Mutating a nanobody against a bacterial DUF2203 protein

The target is a DUF2203 domain-containing protein from bacteria: MPIEHPAPRIFTLDEALSVFPRVTALTDHAVSAAAVVEAQLVAVKESAERRKELEAEYADVVRGWAQDVMRLGCEVKGLWLVDFDNGEGYYCWRYPEERLEYFHDYASGFTGRTKIA

The starting nanobody, numbered sequentially along its chain, is: QVQLVESGGGSVQAGGSLRLSCAASGSISSIGSMGWFRQAPGKEREGVAALSRRNGATYYANSVKGRFTVSLDNAKNTVYLQMNSLKPEDTALYYCAAGVASWRAFFDSVLVSYWGQGTQVTVSA

Modelled complex:
Amino acid sequence: MPIEHPAPRIFTLDEALSVFPRVTALTDHAVSAAAVVEAQLVAVKESAERRKELEAEYADVVRGWAQDVMRLGCEVKGLWLVDFDNGEGYYCWRYPEERLEYFHDYASGFTGRTKIA
Amino acid sequence: QVQLVESGGGSVQAGGSLRLSCAASGSISSIGSMGWFRQAPGKEREGVAALSRRNGATYYANSVKGRFTVSLDNAKNTVYLQMNSLKPEDTALYYCAAGVASWRAFFDSVLVSYWGQGTQVTVSA
Repeated sequence: MPIEHPAPRIFTLDEALSVFPRVTALTDHAVSAAAVVEAQLVAVKESAERRKELEAEYADVVRGWAQDVMRLGCEVKGLWLVDFDNGEGYYCWRYPEERLEYFHDYASGFTGRTKIA
Repeated sequence: QVQLVESGGGSVQAGGSLRLSCAASGSISSIGSMGWFRQAPGKEREGVAALSRRNGATYYANSVKGRFTVSLDNAKNTVYLQMNSLKPEDTALYYCAAGVASWRAFFDSVLVSYWGQGTQVTVSA
């Protein structure tokens, strides 16, 4: 199933910073769960069916994470990559960055982001 | 840490062919899928073709079925995209992609762990 996209929230910087610890907690948990499945995939030497099941489990972890983060009003723009729409662009964070400290306008994307003063 | 390096892009007239290559290096043991996405100007990035490294299964966007073929050389860890009967609509920046999970029918980009930098394909009328 494709990831559902609830309507994004518009954040002030203060609002994004207040939500950010929940985003990092959700992401830390999901990264850990995905790493366990990934280790099982590295170790699997048997049937194609078992690998298929592990791949599905990995996808479920990532999609569950994306849905949890989007329920907070954020947008997910890639694996472990979270944007907070502020009406002019995005406050931008990607695991494992410790702080929410980057911004890019709507046109620039992740690669065009700059540090918030 | 996985690096993906694309090559083979270029310009061709409609009806022509190109073959893209993507060499994977680094910690590739957990990578279960490789494939290709593309992004045309003013459009969202879309899945083109994907291949399972485990069983060789392939998946194609409807717009490219019968014209494009994805394949893998396991010895070189290189995925290819053979593009035949090219149309101006195929003009785009083509990205190699790799991930842990399958991208079958959805081409769900959130499941892509690694991206190449892209190689341009231009098809003139």

Every structure and effect we discuss is a computational prediction, judged at the binding interface rather than measured.

We begin with R to W at position 104, in the nanobody's CDR3 loop, where the arginine has no lasting contact with the target. The modelled interaction gets much weaker, and the variant cannot be placed reliably. No lost contact explains this, though a large aromatic ring may disturb the loop's shape. The starting design remains our incumbent, the best so far.

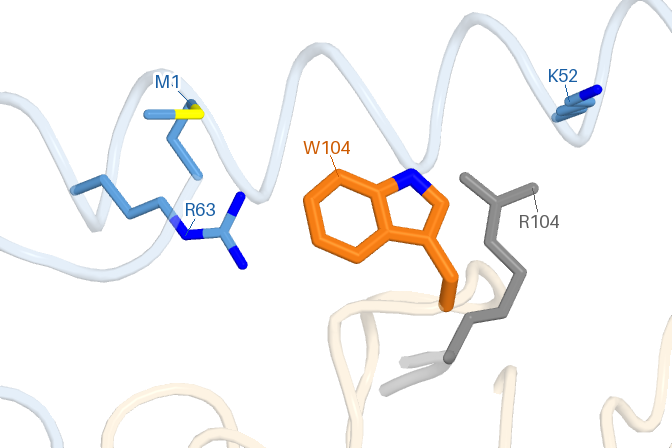
R to W at position 104, overlaid on the incumbent's pose, with the old side chain gray, the new one orange and target residues M1, K52 and R63 blue. Dashes in these pictures mark polar contacts in a single prediction; the description keeps to bonds found in a majority of the models.

Now take S to R at position 30, in CDR1. This serine lies against the target's E38 and hydrogen-bonds to it. With arginine, the modelled interaction is far weaker, and no dependable pose emerges. A positive charge might seem a natural partner for glutamate, but the spot probably has room only for a short side chain.

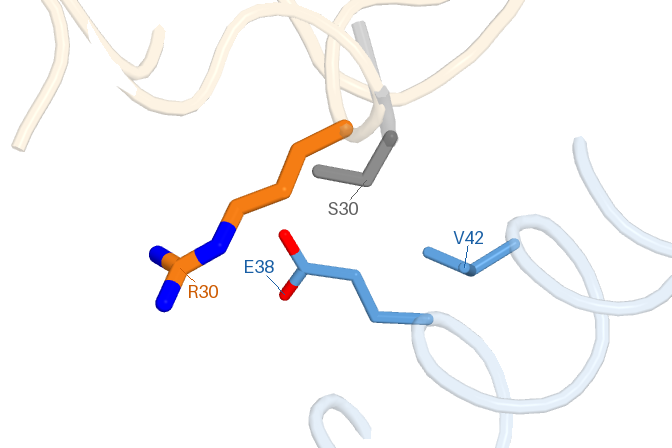
S to R at position 30, overlaid on the incumbent's pose, with target E38 and V42.

Back in CDR3, we have V to G at position 100, where valine rests on the target's E38 and Y58. The modelled interaction weakens sharply, leaving the nanobody's position uncertain. Glycine removes the nonpolar side chain and loosens the backbone, and either could be costly.

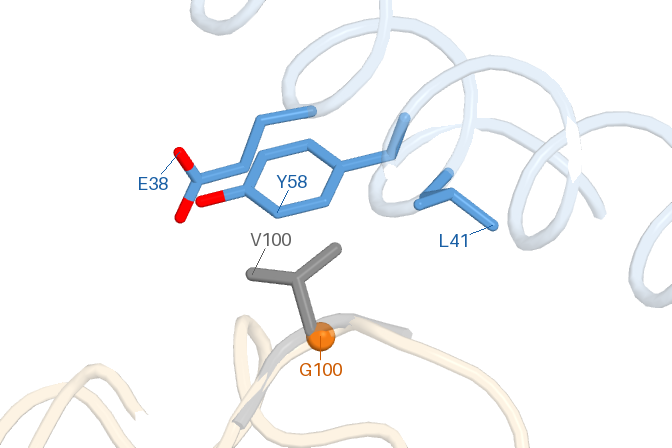
V to G at position 100, overlaid on the incumbent's pose, with target E38, L41 and Y58.

The next candidate pairs A to K at position 101 with S to N at position 102. The alanine sits against the target's A59, and the serine grazes its E55. Together they weaken the modelled interaction. The pose shifts: K101 lies along the target's E38 and Y58 and forms a salt bridge with E38, while N102 holds no regular contact. The nanobody's W103 and L111 gain packing on target Y58, and its D108 on target R63, but its S30 and V100 both lose E38. The new contacts apparently do not repay the ones displaced.

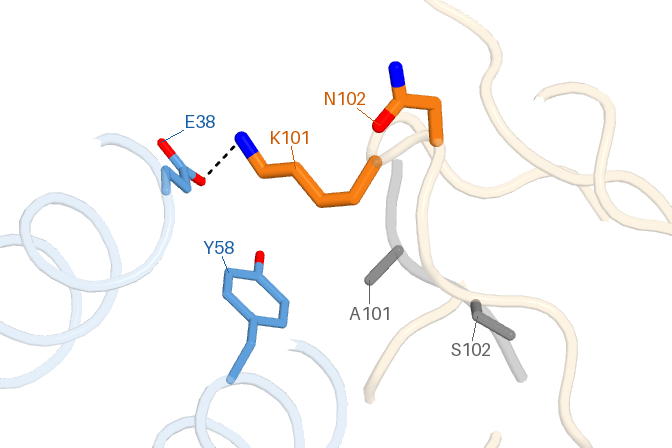
A to K at position 101 and S to N at position 102, with the old binder overlaid on the new pose, beside target E38 and Y58.

Consider V to P at position 100, again replacing the valine that meets the target's E38 and Y58. The result is a far weaker modelled interaction, with no trustworthy placement. Proline stiffens a backbone where glycine frees it, so their shared outcome suggests that valine's branched shape, or the loop conformation it supports, is what matters.

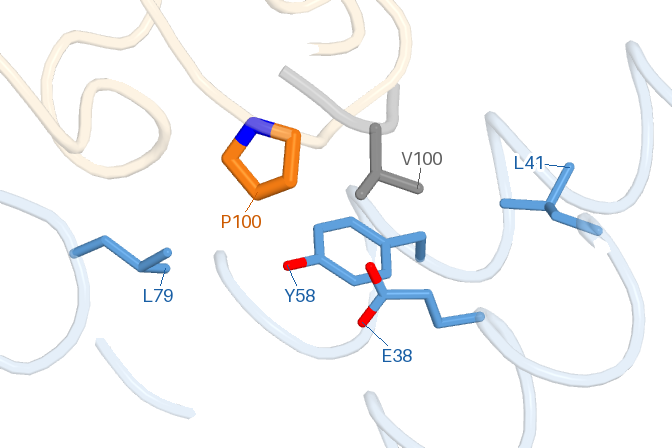
V to P at position 100, with target E38, L41, Y58 and L79.

Here V to G at position 100 comes with D to E at position 108. The valine contacts the target's E38 and Y58, and the CDR3 aspartate forms a salt bridge with its R63. The modelled interaction gets much weaker, and the pose is unresolved. Glycine did that alone, so we learn little about the glutamate.

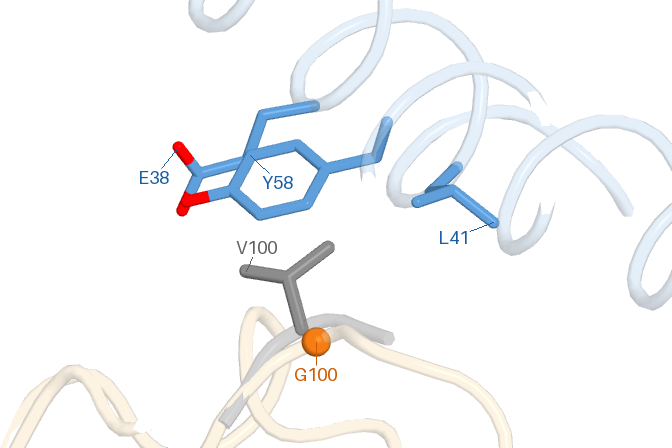
V to G at position 100, overlaid on the incumbent's pose, with target E38, L41 and Y58.

Further along CDR3 is V to I at position 112, where valine only brushes the target's L79. Adding that one carbon weakens the modelled interaction greatly, and no convincing complex forms. The target contacts do not account for this; perhaps the valine helps the loop fit against the nanobody itself.

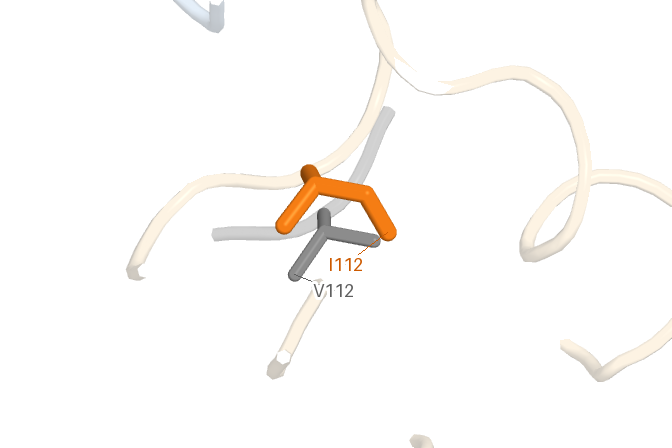
V to I at position 112, with no target residue close enough to draw.

Now we combine G to N at position 32, in CDR1, with D to G at position 108. The glycine hardly reaches the target's E55, while the aspartate pairs with its R63. This time the modelled interaction gets weaker. N32 packs against target E55 and hydrogen-bonds to it, but G108 has no stable contact. Elsewhere, the nanobody's S109 gains a hydrogen bond to the backbone of target K77, and its V110 loses target V62. The lost salt bridge and packing may outweigh the gains, though we cannot separate the two mutations.

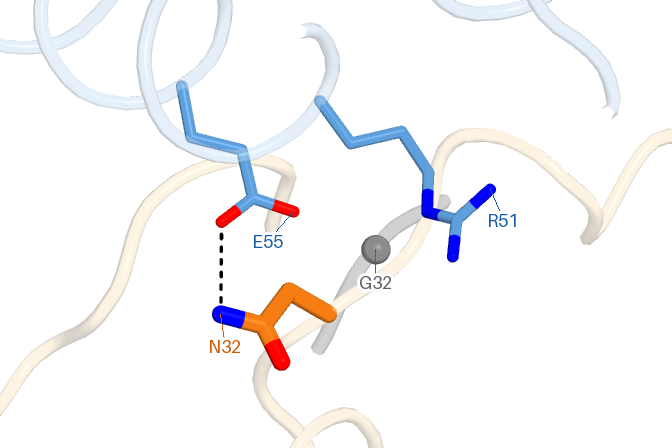
G to N at position 32, with target R51 and E55.

Next come S to Y at position 30 and L to E at position 111. The serine hydrogen-bonds to the target's E38, and the CDR3 leucine covers its A59 and V62. We get a much weaker modelled interaction and no reliable pose. Either could be responsible: tyrosine brings bulk to position 30, as arginine did, and glutamate puts a charge against a nonpolar patch.

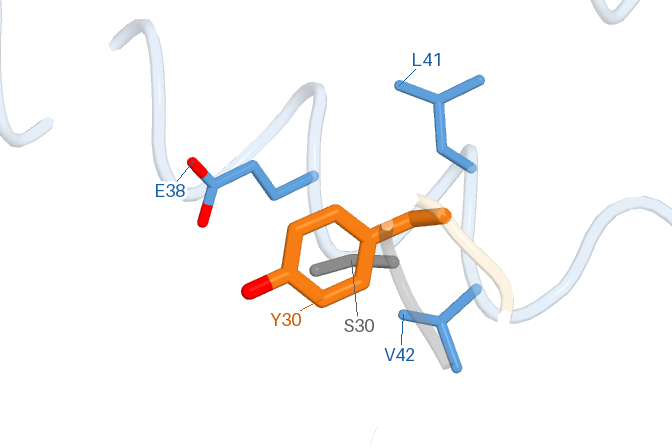
S to Y at position 30, with target E38, L41 and V42.

What about D to Y at position 108, the aspartate that bridges to the target's R63? The modelled interaction weakens severely, and the nanobody finds no settled position. Tyrosine removes the negative charge and adds a large ring, a combination that probably suits this spot poorly.

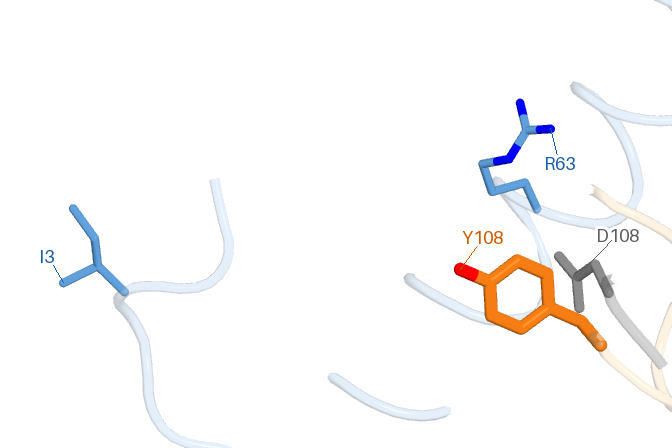
D to Y at position 108, with target I3 and R63.

We move to CDR2 for R to S at position 54. The arginine lies against the target's A48 and R51, close to the latter's like charge. Serine makes the modelled interaction weaker. It keeps no consistent contact, although the nanobody's S113 picks up a hydrogen bond to target Y58. Arginine's reach seems to be worth more than any relief from repulsion.

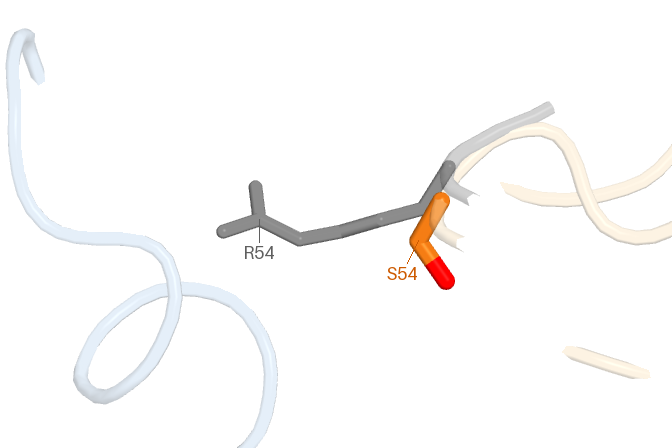
R to S at position 54, with the old binder overlaid on the new pose and no target residue close enough to draw.

The next pair is S to G at position 102 and D to E at position 108. The serine skims the target's E55, and the aspartate bridges to its R63. The modelled interaction gets stronger, and this candidate becomes the incumbent, carrying both mutations forward. G102 still just skims target E55, and E108 keeps the salt bridge, so the contacts offer no clear explanation. Glycine may ease a turn in the loop, or glutamate may reach more comfortably, but neither is tested alone.

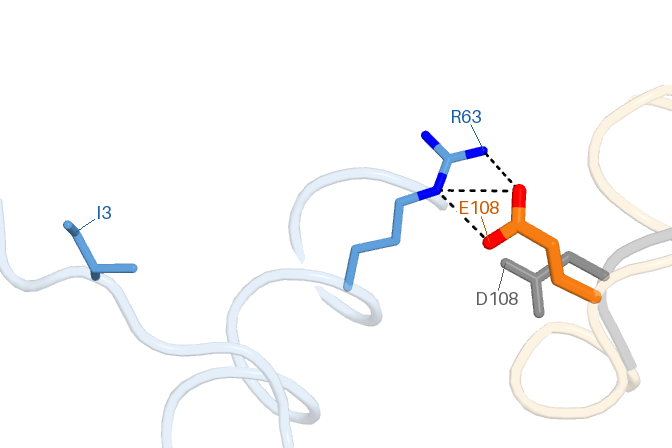
D to E at position 108, with target I3 and R63.

On this new incumbent, we try L to V at position 111, where leucine rests on the target's A59 and V62. The modelled interaction becomes far weaker, with no credible pose. Valine is also nonpolar, but it is shorter and likely cannot span the patch.

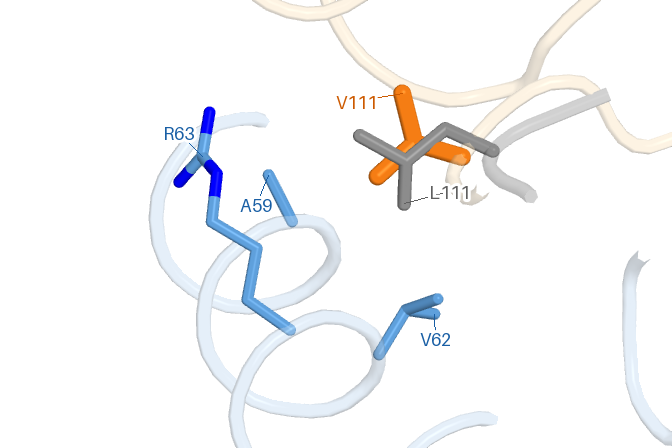
L to V at position 111, with target A59, V62 and R63.

We revisit V to I at position 112, now alongside G102 and E108, with the valine still only grazing the target's L79. Once more the modelled interaction gets much weaker and the placement is uncertain. The contacts still give no reason, but the sensitivity holds in both backgrounds.

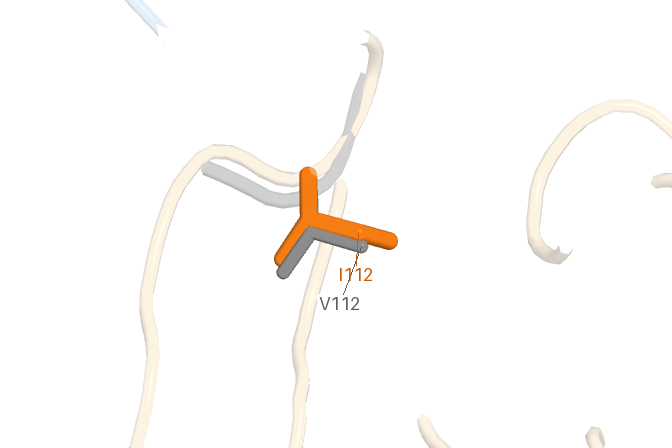
V to I at position 112, overlaid on the incumbent's pose, with no target residue close enough to draw.

Now take R to G at position 54 with S to F at position 113, in CDR3. In this incumbent, the arginine lies against the target's R51 and forms a salt bridge with its E55, while the serine lightly touches its Y58 and L79. A much weaker modelled interaction follows, without a dependable pose. Losing the arginine was already costly on its own, and the phenylalanine may add crowding.

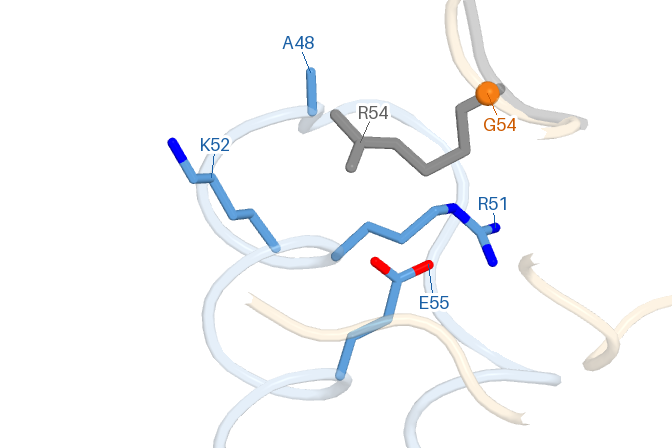
R to G at position 54, overlaid on the incumbent's pose, with target A48, R51, K52 and E55.

Another candidate joins S to N at position 29, in CDR1, with S to R at position 109, in CDR3. The first serine sits against the target's V42, and the second just reaches its K77 and G78. The pair weakens the modelled interaction greatly and leaves the pose unresolved. Both side chains grow, and arginine brings a positive charge near the target's lysine, but either mutation could be the cause.

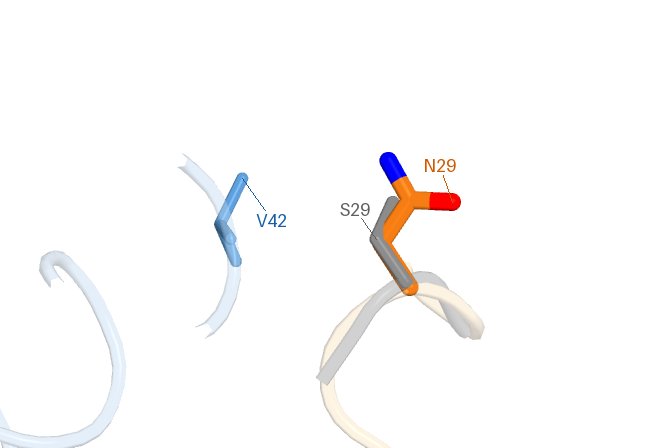
S to N at position 29, overlaid on the incumbent's pose, with target V42.

Here we have A to T at position 101 and S to F at position 113. In this incumbent, the alanine makes only slight contact with the target's E55, Y58 and A59, and the serine with its Y58 and L79. The modelled interaction is far weaker, and no reliable placement appears. Both positions may be short of room. F113 has now featured in two weaker candidates, though never by itself.

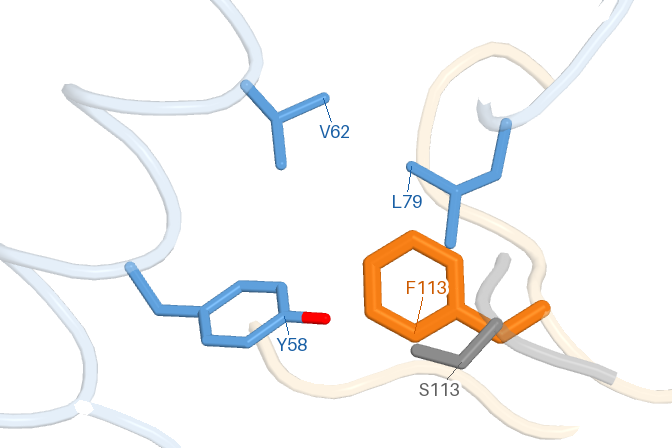
S to F at position 113, with target Y58, V62 and L79.

We turn to L to W at position 111, replacing the leucine that lies on the target's A59 and V62. The modelled interaction gets stronger, making this candidate the incumbent. W111 keeps both contacts and extends to target R63. The nanobody's A101 settles against target E55 and Y58, and its S29 trades packing on target V42 for a backbone hydrogen bond to target R51. Meanwhile its V110 loses target V62, and its E108 loses the salt bridge to R63. The broad ring probably covers this stretch of helix well enough to outweigh those losses, which fits the much poorer result with the smaller valine.

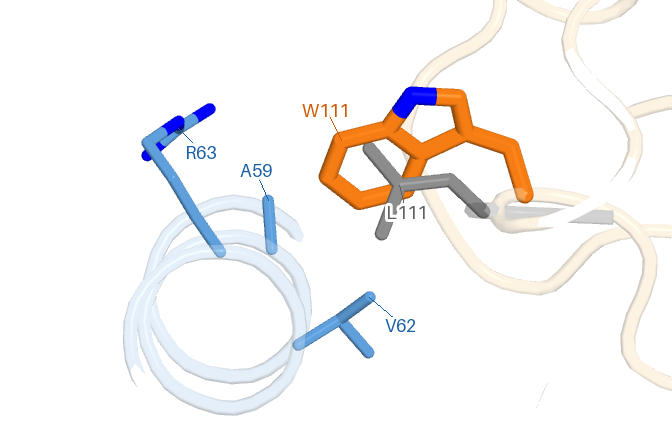
L to W at position 111, with target A59, V62 and R63.

That is the best design overall. It carries S to G at position 102, D to E at position 108 and L to W at position 111, and its modelled interaction is much stronger than the starting design's, with a confidently predicted interface. Its sequence is: QVQLVESGGGSVQAGGSLRLSCAASGSISSIGSMGWFRQAPGKEREGVAALSRRNGATYYANSVKGRFTVSLDNAKNTVYLQMNSLKPEDTALYYCAAGVAGWRAFFESVWVSYWGQGTQVTVSA

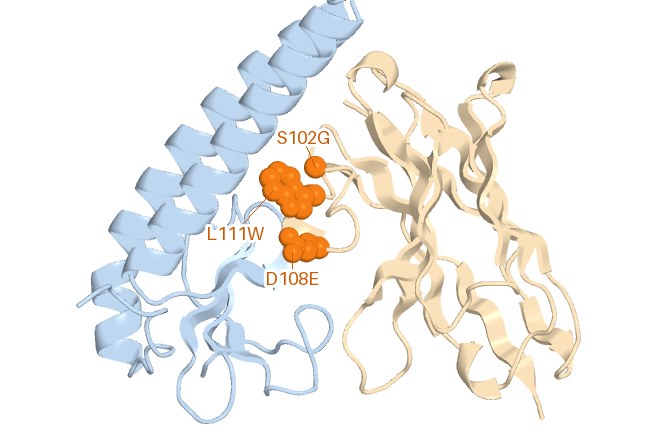
The final complex, with the target pale blue, the nanobody pale orange and the side chains that differ from the start as orange spheres.

So what does this target want? The predictions favor a large hydrophobic side chain at nanobody position 111, tryptophan being the best tried, across the target's A59, V62 and R63. They favor valine at nanobody position 100, against target E38 and Y58, and a small hydrogen-bonding serine at position 30, also facing E38. At position 54 they favor a long, positive arginine that can reach target E55, even beside target R51.

Around these, the nanobody's A101 fits against the target's helix, and its Y114 and S113 hydrogen-bond to target E38 and Y58, respectively. Its S27 and S29 meet target V42, and its S109 and V110 hold the target strand from V76 to G78. An acidic residue does best among those tried at nanobody position 108, although its salt bridge is absent from the final model.

The predictions argue against bulk at nanobody position 30, glycine or proline at 100, and shortening 54 or 111. They also favor keeping the nanobody's R104 and V112, a reminder that a residue with little target contact is not necessarily free to change.